Scientist: What is the target?

Colleague: It is a Knr4/Smi1-like domain-containing protein from Deinococcus, possibly just one domain of it. The site is a helical surface with adjoining loops, faced by three strands of a 65-residue minibinder. Every structure and binding outcome here is computed, with nothing measured.

Scientist: Here is the target sequence: MSGIARAWERIEAWYAAQNAADRLLPGATPEQITALEGFLGFALPAELNESLLRHDGSQEGGWPTGTLLGTAGIQSEADTWRDLLGRGMFAGNADHDASEGRDEIRRGWWAHGWIPLDADGAGNGAAIDTTPGPAGRAGQVIDMDHEVGPSGPQHPTLAAYLHAIADRLDAGELVMDAGELTEAPGT

And here is the starting binder: MSRLEEAKELLEKYYKSAEVFEKGDKIVVAVMNRKTNALYMVKIPASEEEKLEEVAEDLIEIALQ

Predicted structure:
């Protein structure tokens, strides 16, 4: 069983225990994945392909970080970031954390090889980085923060990202309230 | 001048840059704070364009803090 499948089994068990399994959407079709790849201009990392075939994201507000993006959401979010980049929105912004030629993350506030993974709708979210800096790893998960820009990598793989989500759920850090995840009282 | 362009020009008085544009079925509003370089982004359903003034007012309030 893959690390993706193992992580999803943990997450699914928590959502089922909350009577919230429907907050995780059904898997994407191969046609939806092909369309997303056509938009992005490259094939999805194998882990992301497997994850999307199992769940095409979450309902809005149904994920600890806001929304886990499905194929349509990934395309919409990437299209927005690429459009803002092309308009020069980030010209002159300070680069994120850089090391002396060994940056893990390519400079700038966006890159075409970044795949949005989750989003809160306000400019924050995780992304899968397929075009890392010289010190990075393809498939690493980075954060975009609306105040400081890209940072991380927070996780070396998508499977590690999903296991971290499961760890938060299993630790009792979150509760499902009216279909939305919120921090548990008294944390 | 369109409602979107009017909002962009208004927001540019308070932010170092602003973009207001349609993308698919959404209107994207994105602004960069002059002092912090923070990005604020709001997406509005294109069918609910009338909310654009409220969103612009909210963003202006943030800029004045």
């Amino acid at each position: 069983m893959s690390g993706i499948a193992r992580a999803w089994e943990r997450i699914e068990a928590w959502y089922a225990a909350q009577n919230a399994a429907d907050r995780l959407l059904p898997g994407a079709t191969p046609e939806q994945i092909t369309a997303l790849e056509g938009f992005l201009g490259f094939a999805l990392p194998a882990e992301l392909n497997e994850s999307l075939l199992r769940h095409d994201g979450s309902q809005e507000g149904g994920w600890p970080t806001g929304t886990l993006l499905g194929t349509a959401g990934i395309q919409s979010e990437a299209d927005t970031w690429r459009d803002l980049l092309g308009r020069g929105m980030f010209a002159g912004n300070a680069d994120h954390d850089a090391s002396e030629g060994r940056d893990e993350i390519r400079r700038g506030w966006w890159a075409h090889g970044w795949i949005p993974l989750d989003a809160d709708g306000a400019g924050n979210g995780a992304a899968i980085d397929t075009t890392p800096g010289p010190a990075g790893r393809a498939g690493q998960v980075i954060d975009m923060d609306h105040e400081v820009g890209p940072s991380g990598p927070q996780h070396p793989t998508l499977a590690a990202y999903l296991h971290a989500i499961a760890d938060r759920l299993d630790a009792g850090e979150l509760v499902m309230d009216a279909g939305e995840l919120t921090e548990a009282p008294g944390t | 001048m369109s409602r979107l362009e009017e909002a962009k020009e208004l927001l540019e008085k308070y932010y170092k840059s602003a973009e207001v544009f349609e993308k698919g079925d959404k209107i994207v509003v994105a602004v960069m704070n002059r002092k912090t370089n923070a990005l604020y982004m709001v997406k509005i359903p294109a069918s609910e364009e009338e909310k654009l003034e409220e969103v612009a007012e909210d963003l202006i309030e943030i800029a004045l803090q």

What does the swap S17V do to the binder?

Colleague: Predicted affinity is essentially unchanged. The binder's Ser17 only grazes the target's Met89. Valine rests against it more fully, without evident benefit, so the starting design remains the baseline.

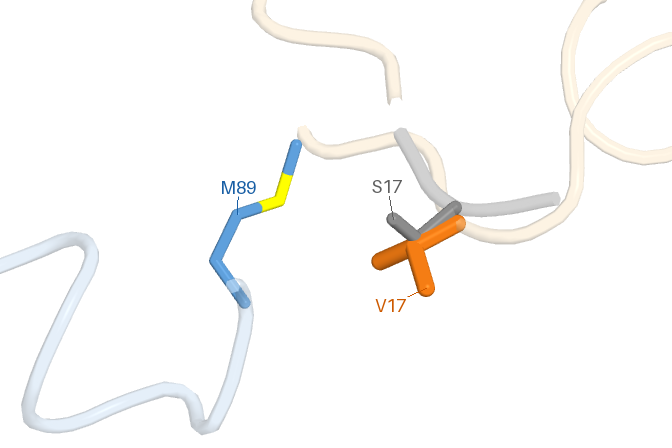
S17V beside the target's Met89, with old side chains gray, new ones orange and target residues blue. Dashes in these pictures mark polar contacts in a single prediction; some don't hold up in repeat predictions, and the text doesn't count them.

Scientist: What about T36Q+A38N+K43Y?

Colleague: Again, predicted affinity hardly moves. The binder's Lys43 forms a salt bridge with the target's Glu77, and tyrosine substitutes a hydrogen bond while keeping contact with Thr80. Binder Asn38 meets target Glu147 as alanine does, and binder Gln36 finds no lasting partner.

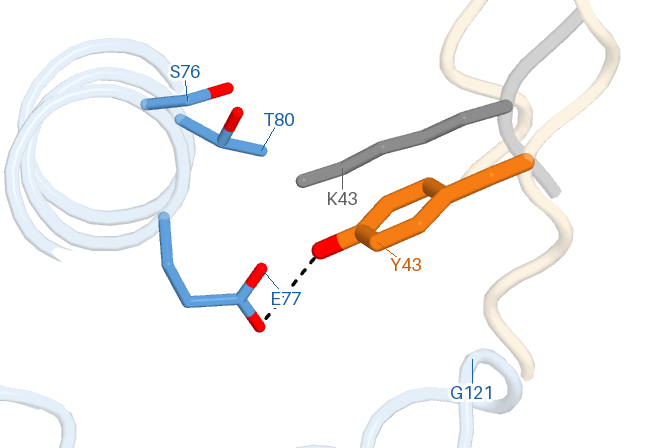
K43Y with the target's Ser76, Glu77, Thr80 and Gly121.

Scientist: And S17Y+F21Q+A30W?

Colleague: Predicted affinity decreases sharply, and no reliable binding arrangement emerges. In the baseline, binder Phe21 and Ala30 both touch target Leu84. Losing one ring and forcing in a larger one may spoil that fit, though the swaps can't be separated.

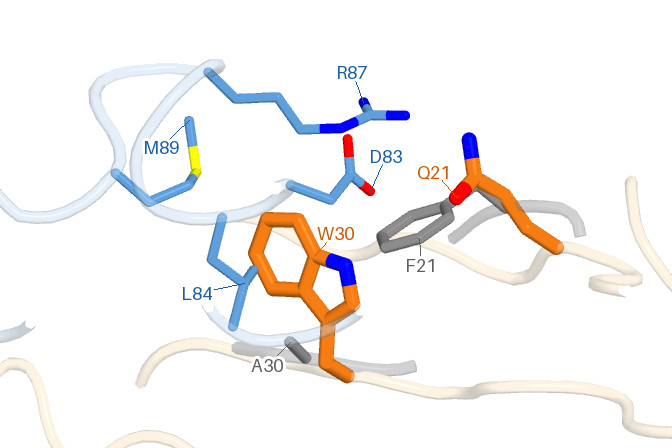
A30W and F21Q near the target's Asp83, Leu84, Arg87 and Met89.

Scientist: How does E19D+A38M+V42I fare?

Colleague: It brings a large decrease in predicted affinity. The shorter Asp19 keeps the binder's salt bridge to target Arg87 but no longer reaches Leu84. Binder Met38 still touches target Glu147, and position 42 stays off the interface. Binder Ala30 also loses target Leu84, and binder Leu39 loses a backbone hydrogen bond to target His146, suggesting a looser fit.

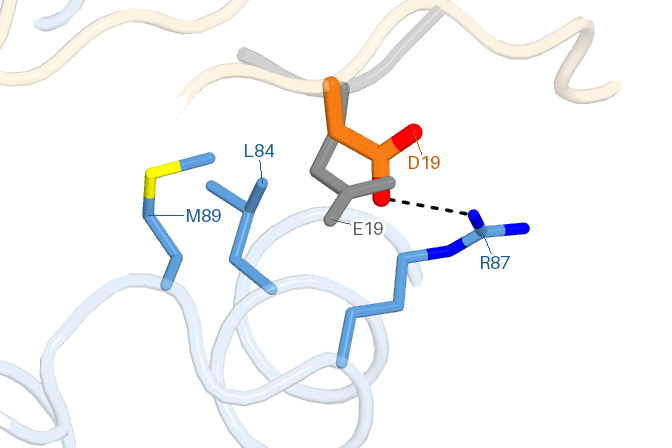
E19D with the target's Leu84, Arg87 and Met89.

Scientist: What happens with V31R?

Colleague: Predicted affinity decreases steeply. Either side chain only brushes target Met89, and although binder Ala30 loses target Leu84, the contacts explain little. Strand side chains alternate sides, so Val31 may face the binder's core, where a charge would be disruptive.

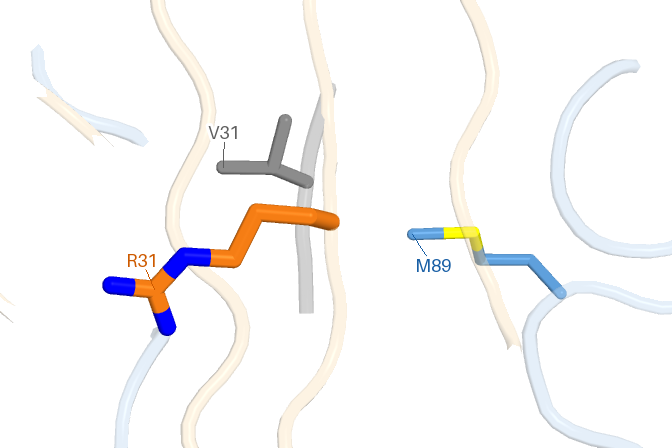
V31R near the target's Met89.

Scientist: And E19D+V31I+A38L?

Colleague: The decrease in predicted affinity is large, with no dependable model of the complex. The design shortens the binder's partner for target Arg87 and enlarges residues near target Met89 and Glu147. Any of these could contribute.

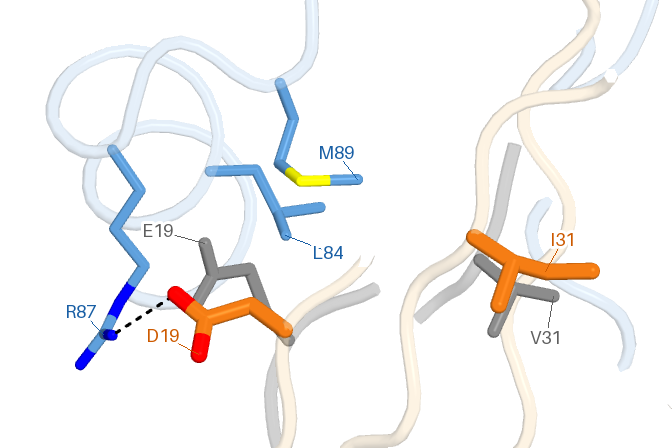
E19D and V31I near the target's Leu84, Arg87 and Met89.

Scientist: What comes of F21N+V28L+N37G?

Colleague: Predicted affinity increases, making this the baseline. Binder Leu28 reaches target Leu84 as well as Thr80, whereas valine reaches only Thr80. Binder Gly37 sheds a side chain with only marginal contacts, while Asn21 gives up most of phenylalanine's. Better hydrophobic coverage or a freer backbone might outweigh that loss, but neither is isolated.

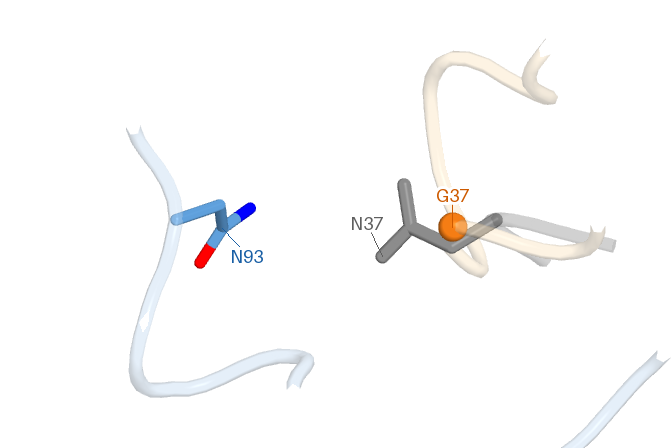
N37G beside the target's Asn93.

Scientist: From there, what about N21E+K35D+L39R?

Colleague: Predicted affinity decreases greatly, and the binder can't be placed with confidence. Its Leu39 normally nestles against the target's Trp81, Phe90 and Trp109, probably a poor home for a charge. Binder Glu21 might also repel target Asp83, while position 35 starts with only slight contact, to target His96.

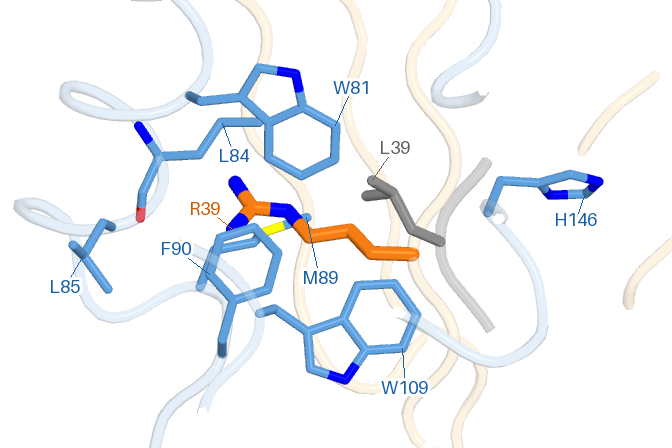
L39R laid onto the earlier design's pose, with the target's Trp81, Leu84, Leu85, Met89, Phe90, Trp109 and His146.

Scientist: What does N21F do?

Colleague: It increases predicted affinity. Asparagine only skims the target's Asp83 and Arg87, whereas the restored ring lies against both and Leu84, probably burying more nonpolar surface. Binder Thr36 also gains a backbone hydrogen bond to target His96. The baseline now carries V28L+N37G.

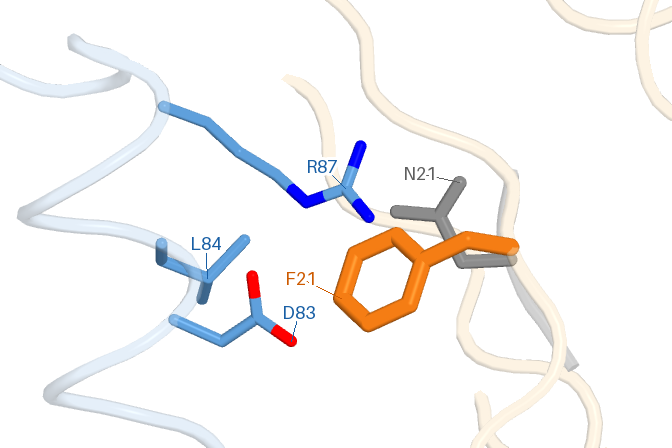
N21F with the target's Asp83, Leu84 and Arg87.

Scientist: And G37D?

Colleague: Predicted affinity decreases. In this baseline, the backbone of binder Gly37 hydrogen-bonds to target Asn93, while aspartate merely touches it. The bond to target His96 also disappears, and binder Met32 and Leu39 lose target Trp109. The added side chain seems to unseat this region.

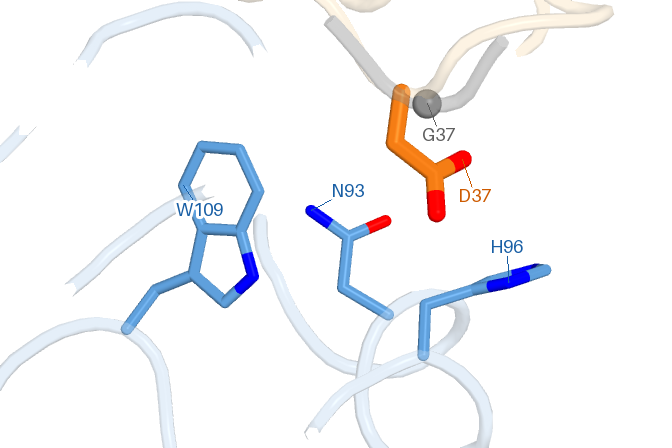
G37D with the target's Asn93, His96 and Trp109.

Scientist: How about L39A+Y40H+K43R?

Colleague: There is a large decrease in predicted affinity. Binder Ala39 no longer reaches target Trp81 or Phe90, and binder His40 makes less contact with target His146 than tyrosine does. Binder Arg43 preserves the salt bridge to target Glu77, so lost packing is the likelier cause.

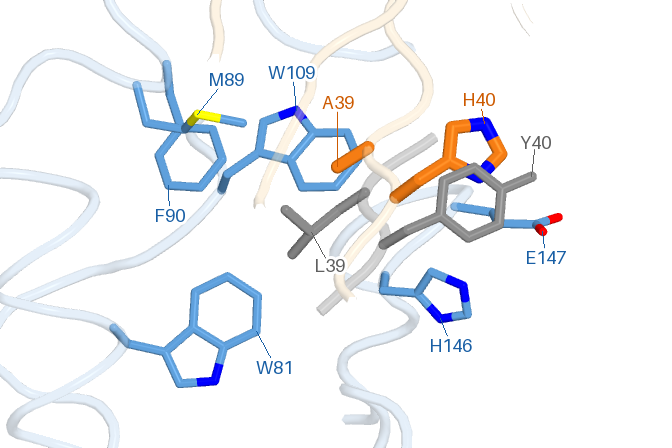
L39A and Y40H with the target's Trp81, Met89, Phe90, Trp109, His146 and Glu147.

Scientist: What about K23L+V31I+A38Y?

Colleague: Predicted affinity decreases by a wide margin. Binder Lys23 forms salt bridges with target Asp79 and Asp83, which leucine cannot do. Binder Ile31 still grazes target Met89, and binder Tyr38 still meets target Glu147. The missing charge is a plausible cause, though it isn't tested alone.

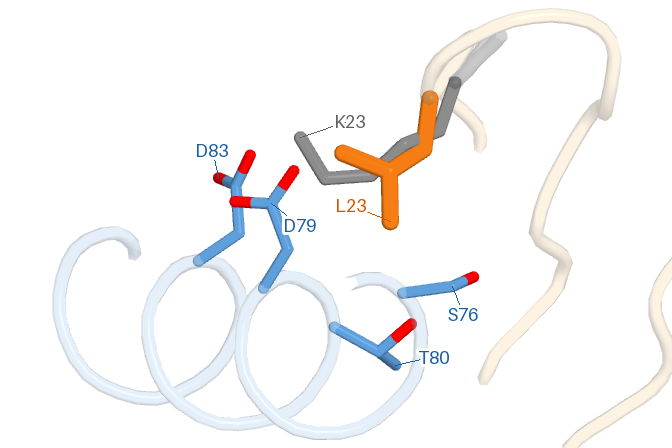
K23L with the target's Ser76, Asp79, Thr80 and Asp83.

Scientist: And A18V?

Colleague: Predicted affinity stays about level. Either residue has only glancing contact with target Met89. Binder Ser17 and Ala30 settle against that methionine, but the baseline stands.

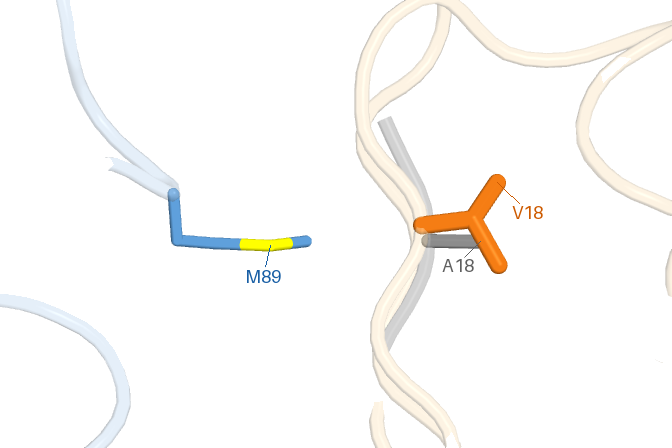
A18V near the target's Met89.

Scientist: What happens with E19D+K23L+L39I?

Colleague: This design sharply decreases predicted affinity. Binder Asp19 holds target Arg87 but loses Leu84 and Met89. Binder Leu23 forfeits the salt bridges, and binder Ile39, branching closer to the backbone, loses target Trp81. The damage may be shared.

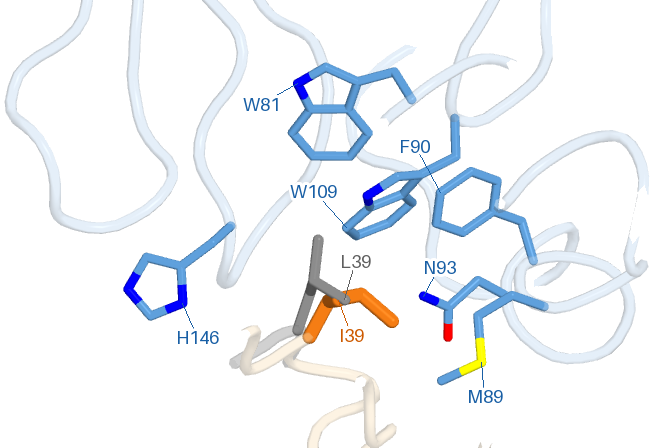
L39I with the target's Trp81, Met89, Phe90, Asn93, Trp109 and His146.

Scientist: And A30N?

Colleague: A decrease in predicted affinity follows. Asparagine touches target Leu84 as alanine does, but binder Leu28 loses its contact there. A larger, polar group probably sits badly against that leucine.

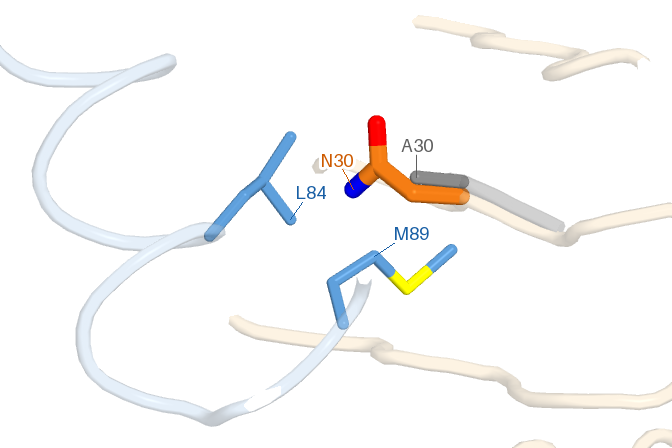
A30N with the target's Leu84 and Met89.

Scientist: How does F21A+T36F+L39F fare?

Colleague: Predicted affinity decreases heavily. Binder Ala21 loses the ring's contacts with target Asp83, Leu84 and Arg87, and binder Phe36 lacks the backbone bond to target His96. Binder Phe39 broadens its contacts, reaching target Leu84 and Met89, but its own effect can't be read from this combination.

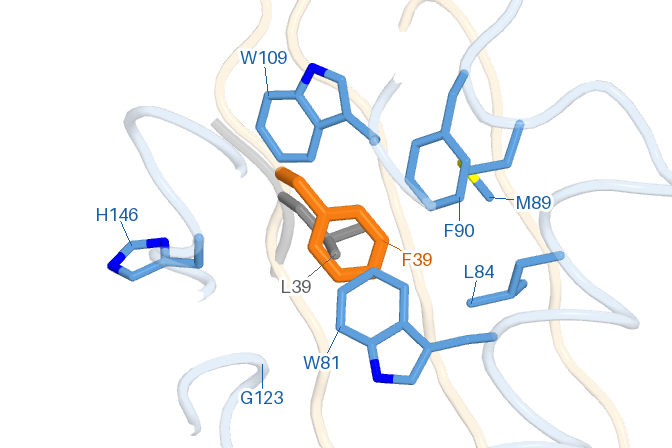
L39F with the target's Trp81, Leu84, Met89, Phe90, Trp109, Gly123 and His146.

Scientist: What about L39F alone?

Colleague: Predicted affinity increases, and the swap joins the baseline. Phenylalanine keeps leucine's contacts with target Trp81, Phe90 and Trp109, adds Leu84, Met89 and Gly123, and preserves the backbone bonds to His146. It appears to fill this aromatic pocket better. That points to F21A, T36F or both as the previous design's trouble.

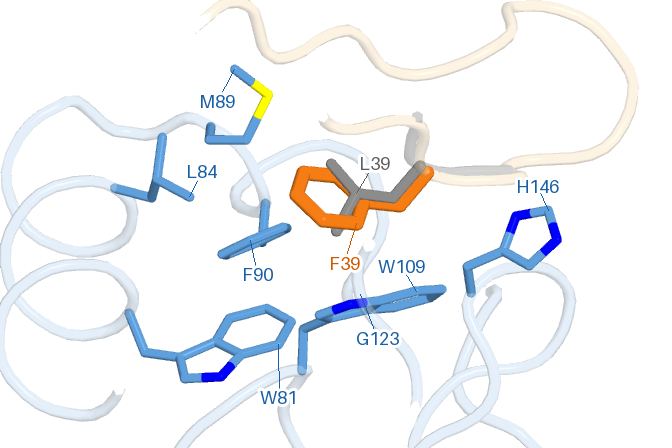
L39F among the target's Trp81, Leu84, Met89, Phe90, Trp109, Gly123 and His146.

Scientist: What does S17V do on this baseline?

Colleague: Here it decreases predicted affinity. Binder Ser17 now hydrogen-bonds to the backbone of target Met89, and valine offers only nonpolar contact. The starting design lacks that bond, which may explain why the same swap is neutral there.

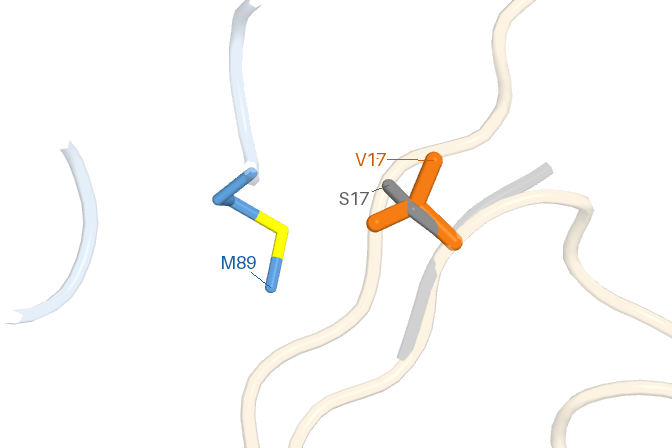
S17V beside the target's Met89.

Scientist: Which design is best overall?

Colleague: The one carrying V28L+N37G+L39F, with a confidently modelled interface and a large increase in predicted affinity over the start. Its sequence is: MSRLEEAKELLEKYYKSAEVFEKGDKILVAVMNRKTGAFYMVKIPASEEEKLEEVAEDLIEIALQ

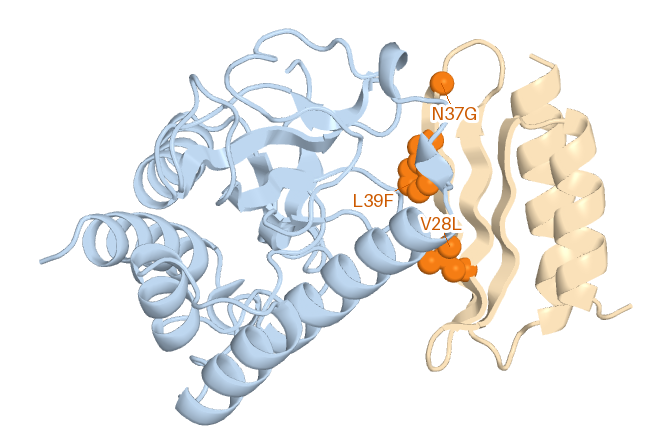
The final complex, with the target pale blue, the binder pale orange and side chains that differ from the start as orange spheres.

Scientist: So what does this target want from a binder?

Colleague: The predictions favor phenylalanine at binder position 39, filling the pocket around target Trp81, Phe90 and Trp109 while its backbone pairs with His146. They favor another at 21 over the target's Leu84 and Arg87, with small, nonpolar Ala30 nearby. Binder Leu28 and Gly37 help as a pair, and glycine outperforms aspartate at 37. Binder Ser17 suits the backbone of target Met89.

Less directly, they favor complementary charges: binder Glu19 for target Arg87, binder Lys23 for target Asp79 and Asp83, and a positive charge or hydrogen-bond donor at binder position 43 for target Glu77. They argue against arginine at 31, asparagine at 30 and valine at 17 once the serine is bonded. From combined swaps only, they also discourage shortening Glu19, removing the charge at 23, and small or charged residues at 39.